# Shaping a minibinder against a Spirulina PepSY protein

A loop tyrosine stands out at this site on a PepSY domain-containing protein from Spirulina, with four side chains of the starting 64-residue minibinder gathered around it. Every structure here, and every gain, loss or tie, is computed rather than measured.

Target sequence: MIIWAGLGIVLLLPACGGDSVPPTDSGSNADDATTAPALADPTVDSLPAAPETTASPIPQVPQSTPLTPEIRLGLTGFGPIQVGMTIEQAEAATGMTFKSESSGGEEYGCEYYRVEAFDGIALMVTDGTIARVELRKPNLATISGAKLGSTEAQIRNLYPGQIQAEPHEYIPNGKYLLYVPKDADSQDYRVIFEVDAQGNVVAIRSGQLPEVGYIEGCV

Starting binder: MPFLAEFVRRVEQLMDGADAPEEILERMIERLEEGKGRLLTEEQREALIAYLRAELAAVRAASR

Folding the sequences together gives this model.
């Protein structure tokens, strides 16, 4: 039995370390050898207090994150791109230009977009917001490590106990593998893999229901 | 036909390396004839069926 006695006592003013426990530092951050010194050395070329007189529009660099192949597809998005964004928000978040791609469902508010300088994904937009993201190149992966060309066995190992399998509508002996998240806040989302008759993943998408489940896209 | 581009891409994806390309095309035609395809006008549905029938005929001709 471990008893915390003496904590309510002010007498142990530790060095301020902000400690929630384990470590160790006190004061410190320790002390360490560290780095505390900021100081001090004169720098050579400092403006002496004159700067910043301007409140003029500074060049606010929007925080944008360009897409790279190291970004992994998550349940609700692809890096800076998230389900629920408009295309304009996703353009701002990435600093990249998105282009619509004819899809057939435009009269019903369903469209596909591609990213002009990044050809590895396609975005389904319904009613003005991104509803799902599809991987279109085998060099891209989900957060779990699944890729185009993964096997069904690999998918089941990456998501143990959370894959539902359904017969593929078009590919004889093919399947849909649906990752069903356990978190209560995630029940409206899926990751879906399409597997061919040889057990190889040929399509990967994630996003919100019902759109992630649309086997014919915007058709 | 620009309004069909994503559907054509999807058909090509399903057919790539397929063991049973006729069966895939026949099933897609069957679904459209049953009234599936939730976001299609009737004109678009007819155009997609015509496209799929042309692809099916080409696959059948090539399998000889």
């Amino acid at each position: 039995m471990i008893i915390w006695a003496g904590l309510g006592i002010v007498l142990l003013l530790p060095a301020c370390g902000g400690d929630s426990v384990p470590p160790t530092d006190s004061g410190s951050n320790a002390d360490d050898a560290t780095t505390a010194p900021a100081l001090a050395d004169p720098t050579v070329d400092s403006l002496p207090a004159a700067p910043e007189t301007t409140a003029s529009p500074i060049p606010q660099v929007p925080q944008s994150t360009p897409l790279t192949p190291e970004i992994r597809l998550g349940l609700t998005g692809f890096g800076p791109i998230q389900v629920g964004m408009t295309i304009e928000q996703a353009e701002a978040a990435t600093g990249m230009t998105f282009k619509s791609e004819s899809s057939g469902g435009e009269e019903y508010g369903c469209e596909y977009y591609r990213v002009e300088a990044f050809d590895g994904i396609a975005l389904m937009v319904t009613d003005g917001t991104i509803a799902r993201v599809e991987l279109r190149k085998p060099n891209l992966a989900t957060i779990s490590g699944a890729k185009l060309g993964s096997t069904e066995a690999q998918i089941r190992n990456l998501y143990p106990g959370q894959i539902q399998a359904e017969p593929h509508e078009y590919i004889p002996n093919g399947k849909y593998l649906l990752y069903v998240p356990k978190d209560a806040d995630s029940q409206d989302y899926r990751v879906i893999f399409e597997v061919d008759a040889q057990g190889n993943v040929v399509a990967i998408r994630s996003g919100q229901l019902p759109e992630v489940g649309y086997i014919e896209g915007c058709v | 036909m620009p309004f069909l581009a994503e559907f054509v891409r999807r058909v090509e994806q399903l057919m790539d390396g397929a063991d049973a390309p006729e069966e895939i095309l026949e099933r897609m035609i069957e679904r459209l004839e049953e009234g599936k395809g939730r976001l299609l006008t009737e004109e678009q549905r007819e155009a997609l069926i015509a496209y799929l029938r042309a692809e099916l005929a080409a696959v059948r001709a090539a399998s000889r």

That tyrosine is the target's Tyr170, met by binder Leu14, Ile24, Arg27, Met28 and Arg31, the last through a hydrogen bond as well.

## Step 1

Problem: How would Pro2Tyr and Arg27Lys change the binder's engagement with the target?

Solution: They weaken predicted engagement. In helix 1, Tyr2 rests against target Ser102 and Ser103 but loses proline's backbone hydrogen bond to Ser102. In helix 2, Lys27 keeps arginine's packing and its salt bridge to target Glu169. Neighboring contacts also shift, leaving the cause uncertain.

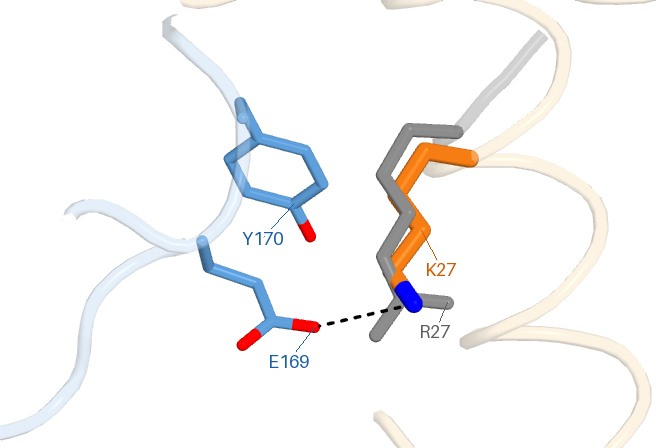
Arg27Lys beside target Glu169 and Tyr170, with the old side chain gray, the new one orange and target residues blue. In every panel, a dashed line is a polar contact in that particular model; only those that persist from model to model count as bonds in the text.

## Step 2

Problem: Is the Met1Pro, Gly37Leu variant a stronger or weaker binder than the best design so far?

Solution: Stronger, by prediction, and both mutations carry forward. Position 1 makes no lasting contact either way. In the loop after helix 2, Gly37 only grazes target Glu216 and Val219, whereas leucine lies against both, plausibly burying more surface.

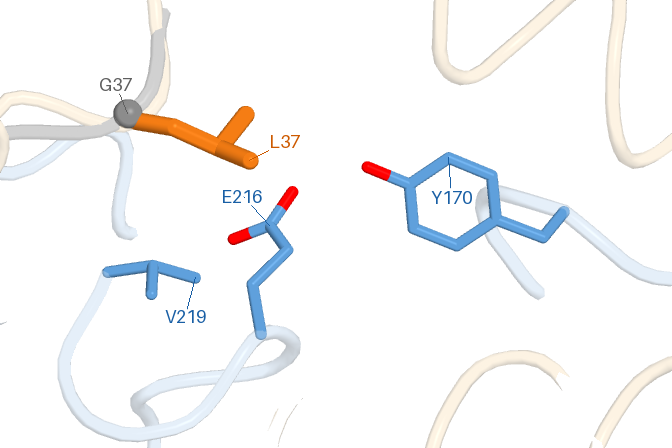
Gly37Leu with target Tyr170, Glu216 and Val219.

## Step 3

Problem: Predict the consequence of Glu6Met, Arg10Glu and Arg38Ile for target engagement.

Solution: Probably much weaker engagement, with no reliable placement of the binder. Helix 1 gives up two salt bridges, Glu6 to target Arg136 and Arg10 to target Glu194, and Glu10 would face a like charge. Loop residue Arg38 also loses its charge, so the blame cannot be divided.

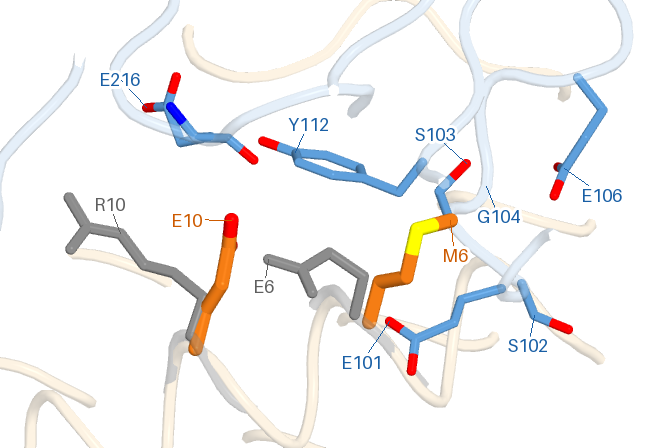
Glu6Met and Arg10Glu overlaid on the earlier pose, near target Ser103, Tyr112 and Glu216.

## Step 4

Problem: Would the Ala5Ser, Arg31Phe, Leu39Asn variant hurt the binder's grip on the target?

Solution: No, it is predicted to improve it, and all three are kept. In helix 2, Phe31 gives up arginine's salt bridges and hydrogen bond but adds target Ile215 to its packing against Glu169 and Tyr170. Loop residue Asn39 trades some of leucine's packing for a hydrogen bond to the target's Cys218 backbone. Ser5 loses a backbone bond to target Ser102, while binder Arg10 gains a salt bridge to target Glu216. No mutation earns sole credit.

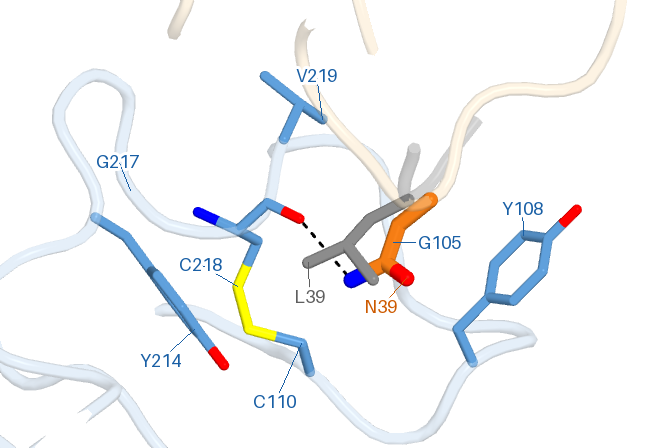
Leu39Asn with target Tyr108, Cys110, Cys218 and Val219.

## Step 5

Problem: Could you estimate whether Asp19Asn, Ile24Met and Arg38Glu strengthen, weaken or preserve binding?

Solution: They weaken it greatly, by this estimate. Loop residue Asn19 loses aspartate's hydrogen bond to target Gln198. Glu38 abandons arginine's contacts with target Tyr214 and Val219. Met24, in helix 2, still meets target Tyr170 and Ile171, so the loop mutations are likelier causes.

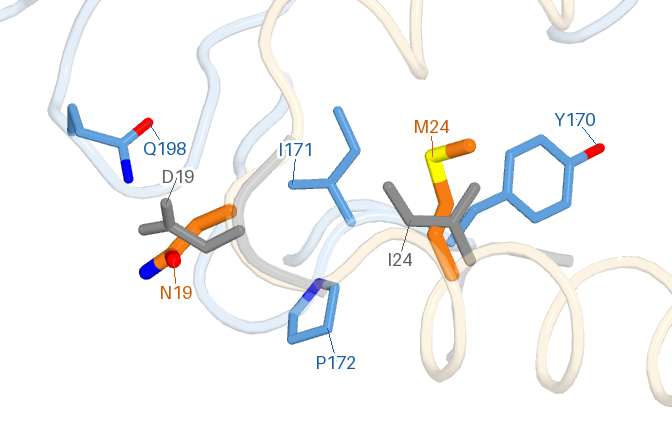
Ile24Met and Asp19Asn with target Tyr170, Ile171 and Gln198.

## Step 6

Problem: How would Met15Ala, Asn39Phe and Ala58Lys change engagement?

Solution: Predicted engagement falls sharply, and the binder finds no convincing position. Phenylalanine's side chain cannot supply the hydrogen bond from Asn39 to target Cys218. Leucine was tolerated without it, so ring bulk may matter. Binder Met15 and Ala58 have no steady target contacts, though mutating them could affect the fold.

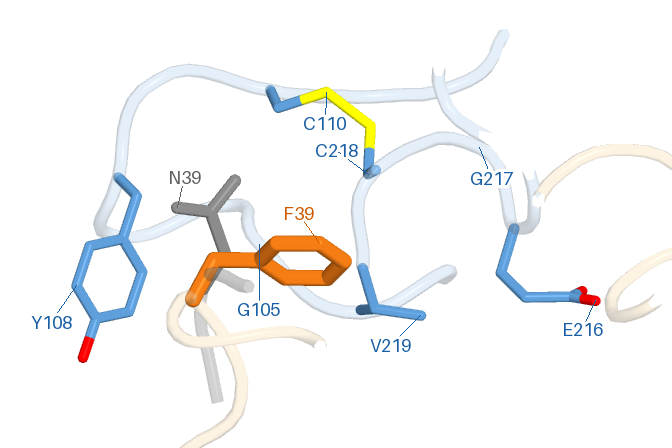
Asn39Phe overlaid on the earlier pose, near target Tyr108, Cys218 and Val219.

## Step 7

Problem: Is the Asp19Ser, Phe31Gln variant stronger or weaker than the best design so far?

Solution: Much weaker, as modelled. Ser19 loses the hydrogen bond to target Gln198. Gln31 gains one to target Glu169 but lets go of Ile215, and binder Arg10 loses its bridge to target Glu216. Either mutation could be responsible.

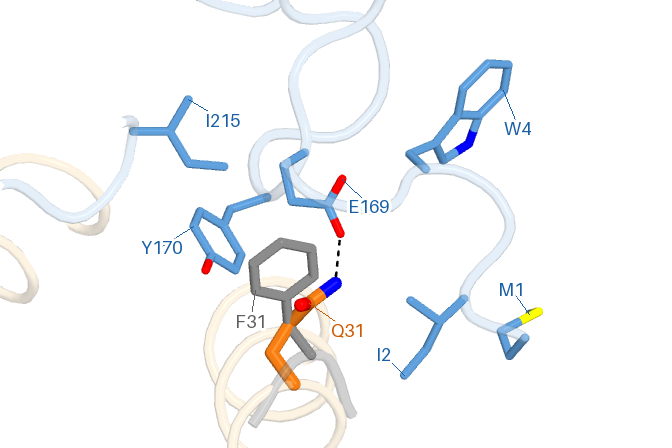
Phe31Gln with target Glu169, Tyr170 and Ile215.

## Step 8

Problem: Predict the consequence of Phe3Leu and Glu23Leu for engagement.

Solution: Probably no change, so the best design so far stands. In helix 2, Leu23 lies against target Pro172 just as glutamate does, suggesting that charge matters little there. Position 3 loses a backbone hydrogen bond to target Ser102, but binder Glu6 gains one, perhaps compensating.

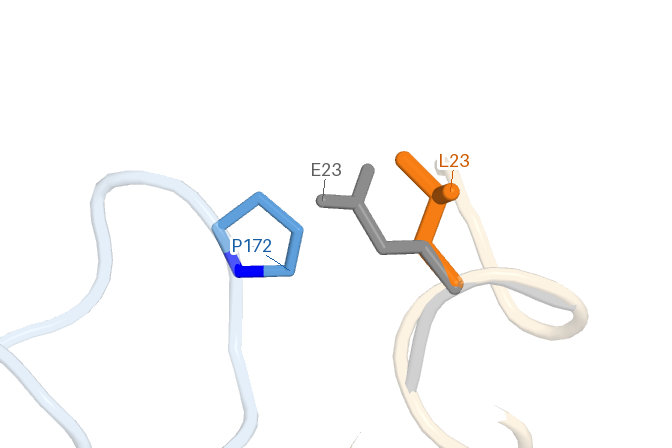
Glu23Leu beside target Pro172, with the old binder overlaid on the new pose.

## Step 9

Problem: Would the Arg10Met, Glu23Leu variant hurt the binder's grip?

Solution: Yes, predicted binding weakens greatly. Met10 still touches target Glu216 but loses the salt bridges to Glu194 and Glu216 and the hydrogen bond to the Ile215 backbone. Leu23 keeps its contact and appears tolerated in step 8, which points to the loss of arginine from this acidic patch.

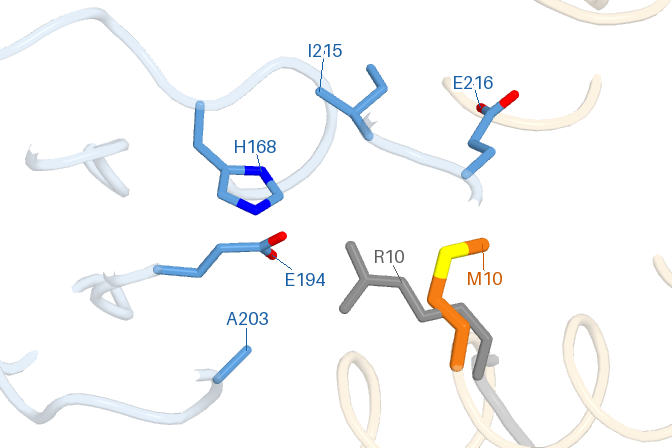
Arg10Met with target Glu194, Ile215 and Glu216.

## Step 10

Problem: By your best estimate, do Leu14Gln and Ile24Phe strengthen, weaken or preserve binding?

Solution: They weaken it severely, by this estimate, and no dependable complex emerges. Binder Leu14, in helix 1, and Ile24 both press against target Tyr170 and Ile171. Glutamine may be too polar for that hydrophobic patch, or phenylalanine too large.

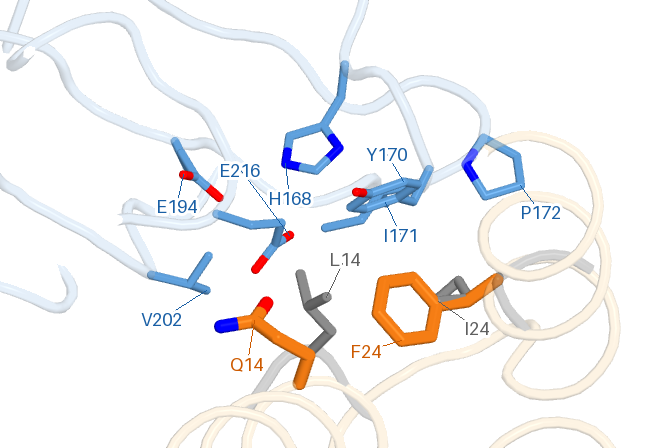
Leu14Gln and Ile24Phe overlaid on the earlier pose, near target Tyr170, Ile171 and Pro172.

## Step 11

Problem: How would Gln13Ile and Gln44Glu change engagement?

Solution: They strengthen predicted engagement, and both carry forward. In helix 1, Ile13 replaces glutamine's hydrogen bond to the target's Val202 backbone with packing against that valine. Position 44, in helix 3, has no steady contact either way. The nonpolar pairing is the likelier benefit, though it is not tested alone.

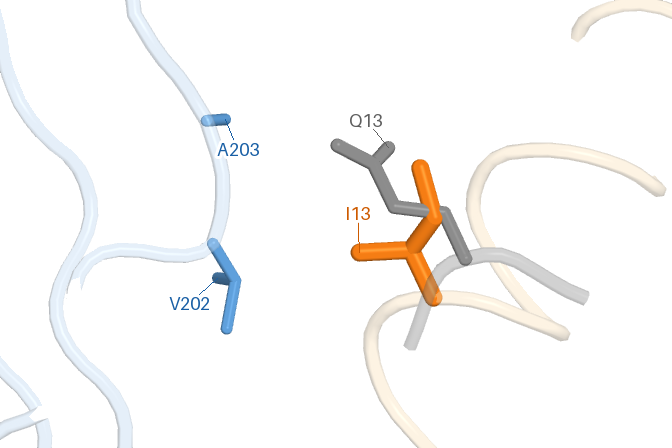
Gln13Ile with target Val202 and Ala203.

## Step 12

Problem: Is the Glu6Trp, Arg27Trp, Arg38Gln variant stronger or weaker than the best design so far?

Solution: Far weaker, by prediction, with no trustworthy pose. Trp6 cannot form a salt bridge with target Arg136. The two arginines being replaced lie against target Tyr170 and Pro172, and Tyr214 and Val219, respectively. Lost charges or crowding by the rings could each contribute.

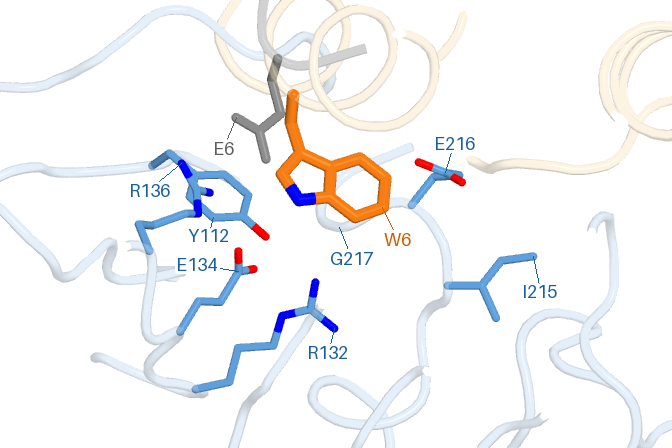
Glu6Trp overlaid on the earlier pose, near target Tyr112, Glu134 and Arg136.

## Step 13

Problem: Predict the consequence of Glu6Leu and Asp19Asn for engagement.

Solution: Probably much weaker engagement. Leu6 still touches target Ser103 but loses the bridge to Arg136, and Asn19 again drops the bond to target Gln198. The binder shifts, and Ile13 leaves target Val202. The two acids may help hold it in register.

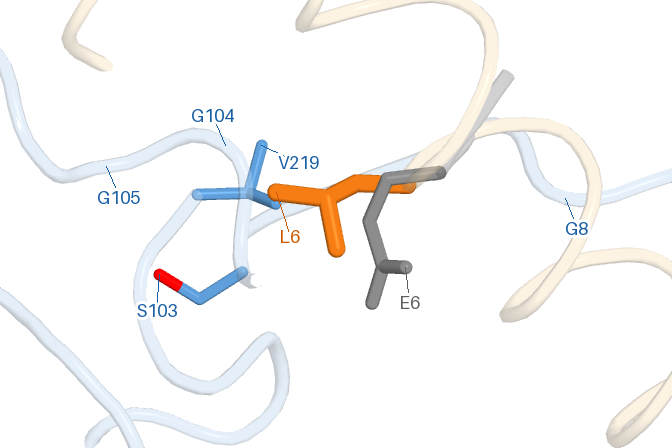
Glu6Leu near target Ser103 and Gly104, with the old binder overlaid on the new pose.

## Step 14

Problem: Would the Glu6Asp, Leu14Ser variant hurt the binder's grip?

Solution: Yes, predicted binding drops steeply, and the binder's placement becomes uncertain. Aspartate keeps the charge but may not reach target Arg136. Small, polar serine would cover less of target Tyr170 and Ile171 than leucine. Either could explain the drop.

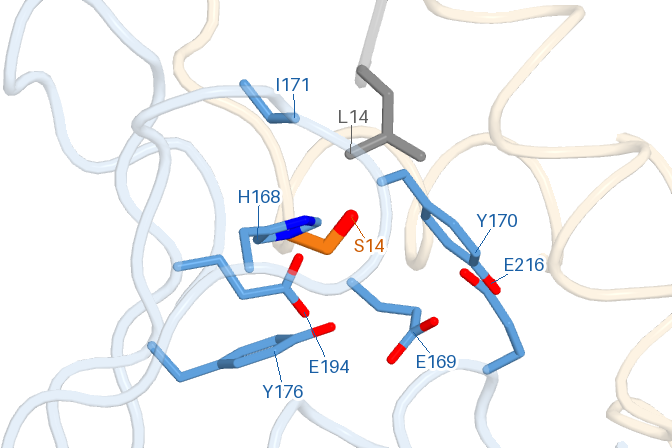
Leu14Ser overlaid on the earlier pose, near target His168, Tyr170 and Ile171.

## Step 15

Problem: Could you estimate whether Glu23Leu and Arg38Trp strengthen, weaken or preserve binding?

Solution: They weaken it, by this estimate. Leu23 again keeps its contact with target Pro172. Trp38 retains target Tyr214 but loses arginine's packing and hydrogen bond with Val219, making it the likelier cause.

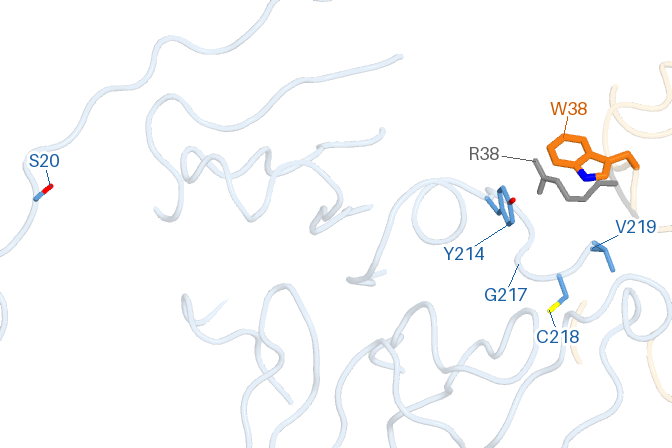
Arg38Trp with target Tyr214, Cys218 and Val219.

## Step 16

Problem: How would Glu6Pro and Gly17Pro change engagement?

Solution: Predicted engagement weakens drastically, leaving no credible pose. Pro6 removes the bridge to target Arg136 and may distort helix 1. Gly17 only brushes target Gln198, but a rigid proline could reshape the binder loop that carries Asp19.

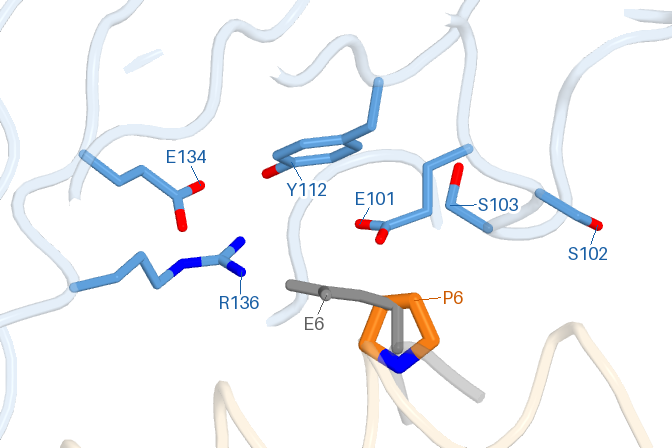
Glu6Pro overlaid on the earlier pose, near target Ser103, Glu134 and Arg136.

## What this target wants

The best design overall comes from step 11. It carries Met1Pro, Ala5Ser, Gln13Ile, Arg31Phe, Gly37Leu, Leu39Asn and Gln44Glu, and is predicted to bind far better than the start, with a confidently modelled interface.

Final binder: PPFLSEFVRRVEILMDGADAPEEILERMIEFLEEGKLRNLTEEEREALIAYLRAELAAVRAASR

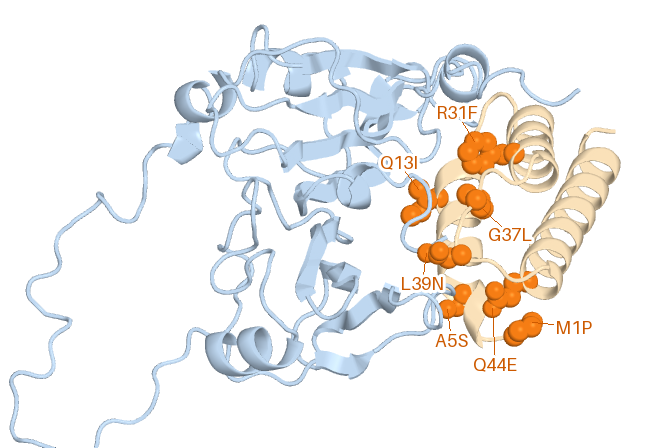
The final complex, with the target pale blue, the binder pale orange and side chains that differ from the start as orange spheres.

The predictions favor hydrophobic cover for the target's Tyr170 loop, supplied by binder Leu14, Ile24, Met28 and Phe31. They also favor nonpolar side chains at binder position 13, against target Val202, and 37, against target Val219.

Around this packing, they favor well-placed polar partners: binder Glu6 for target Arg136, Arg10 for target Glu194 and Glu216, Asp19 for target Gln198, and Arg38 and Asn39 for the backbone of the target's tail. Binder position 23 seems to accept glutamate or leucine.

Because mutations come in groups, these preferences are inferences. The predictions argue against replacing binder Glu6, Arg10, Asp19 or Arg38, putting polar residues at 14, or placing aromatic rings at 24 or 39.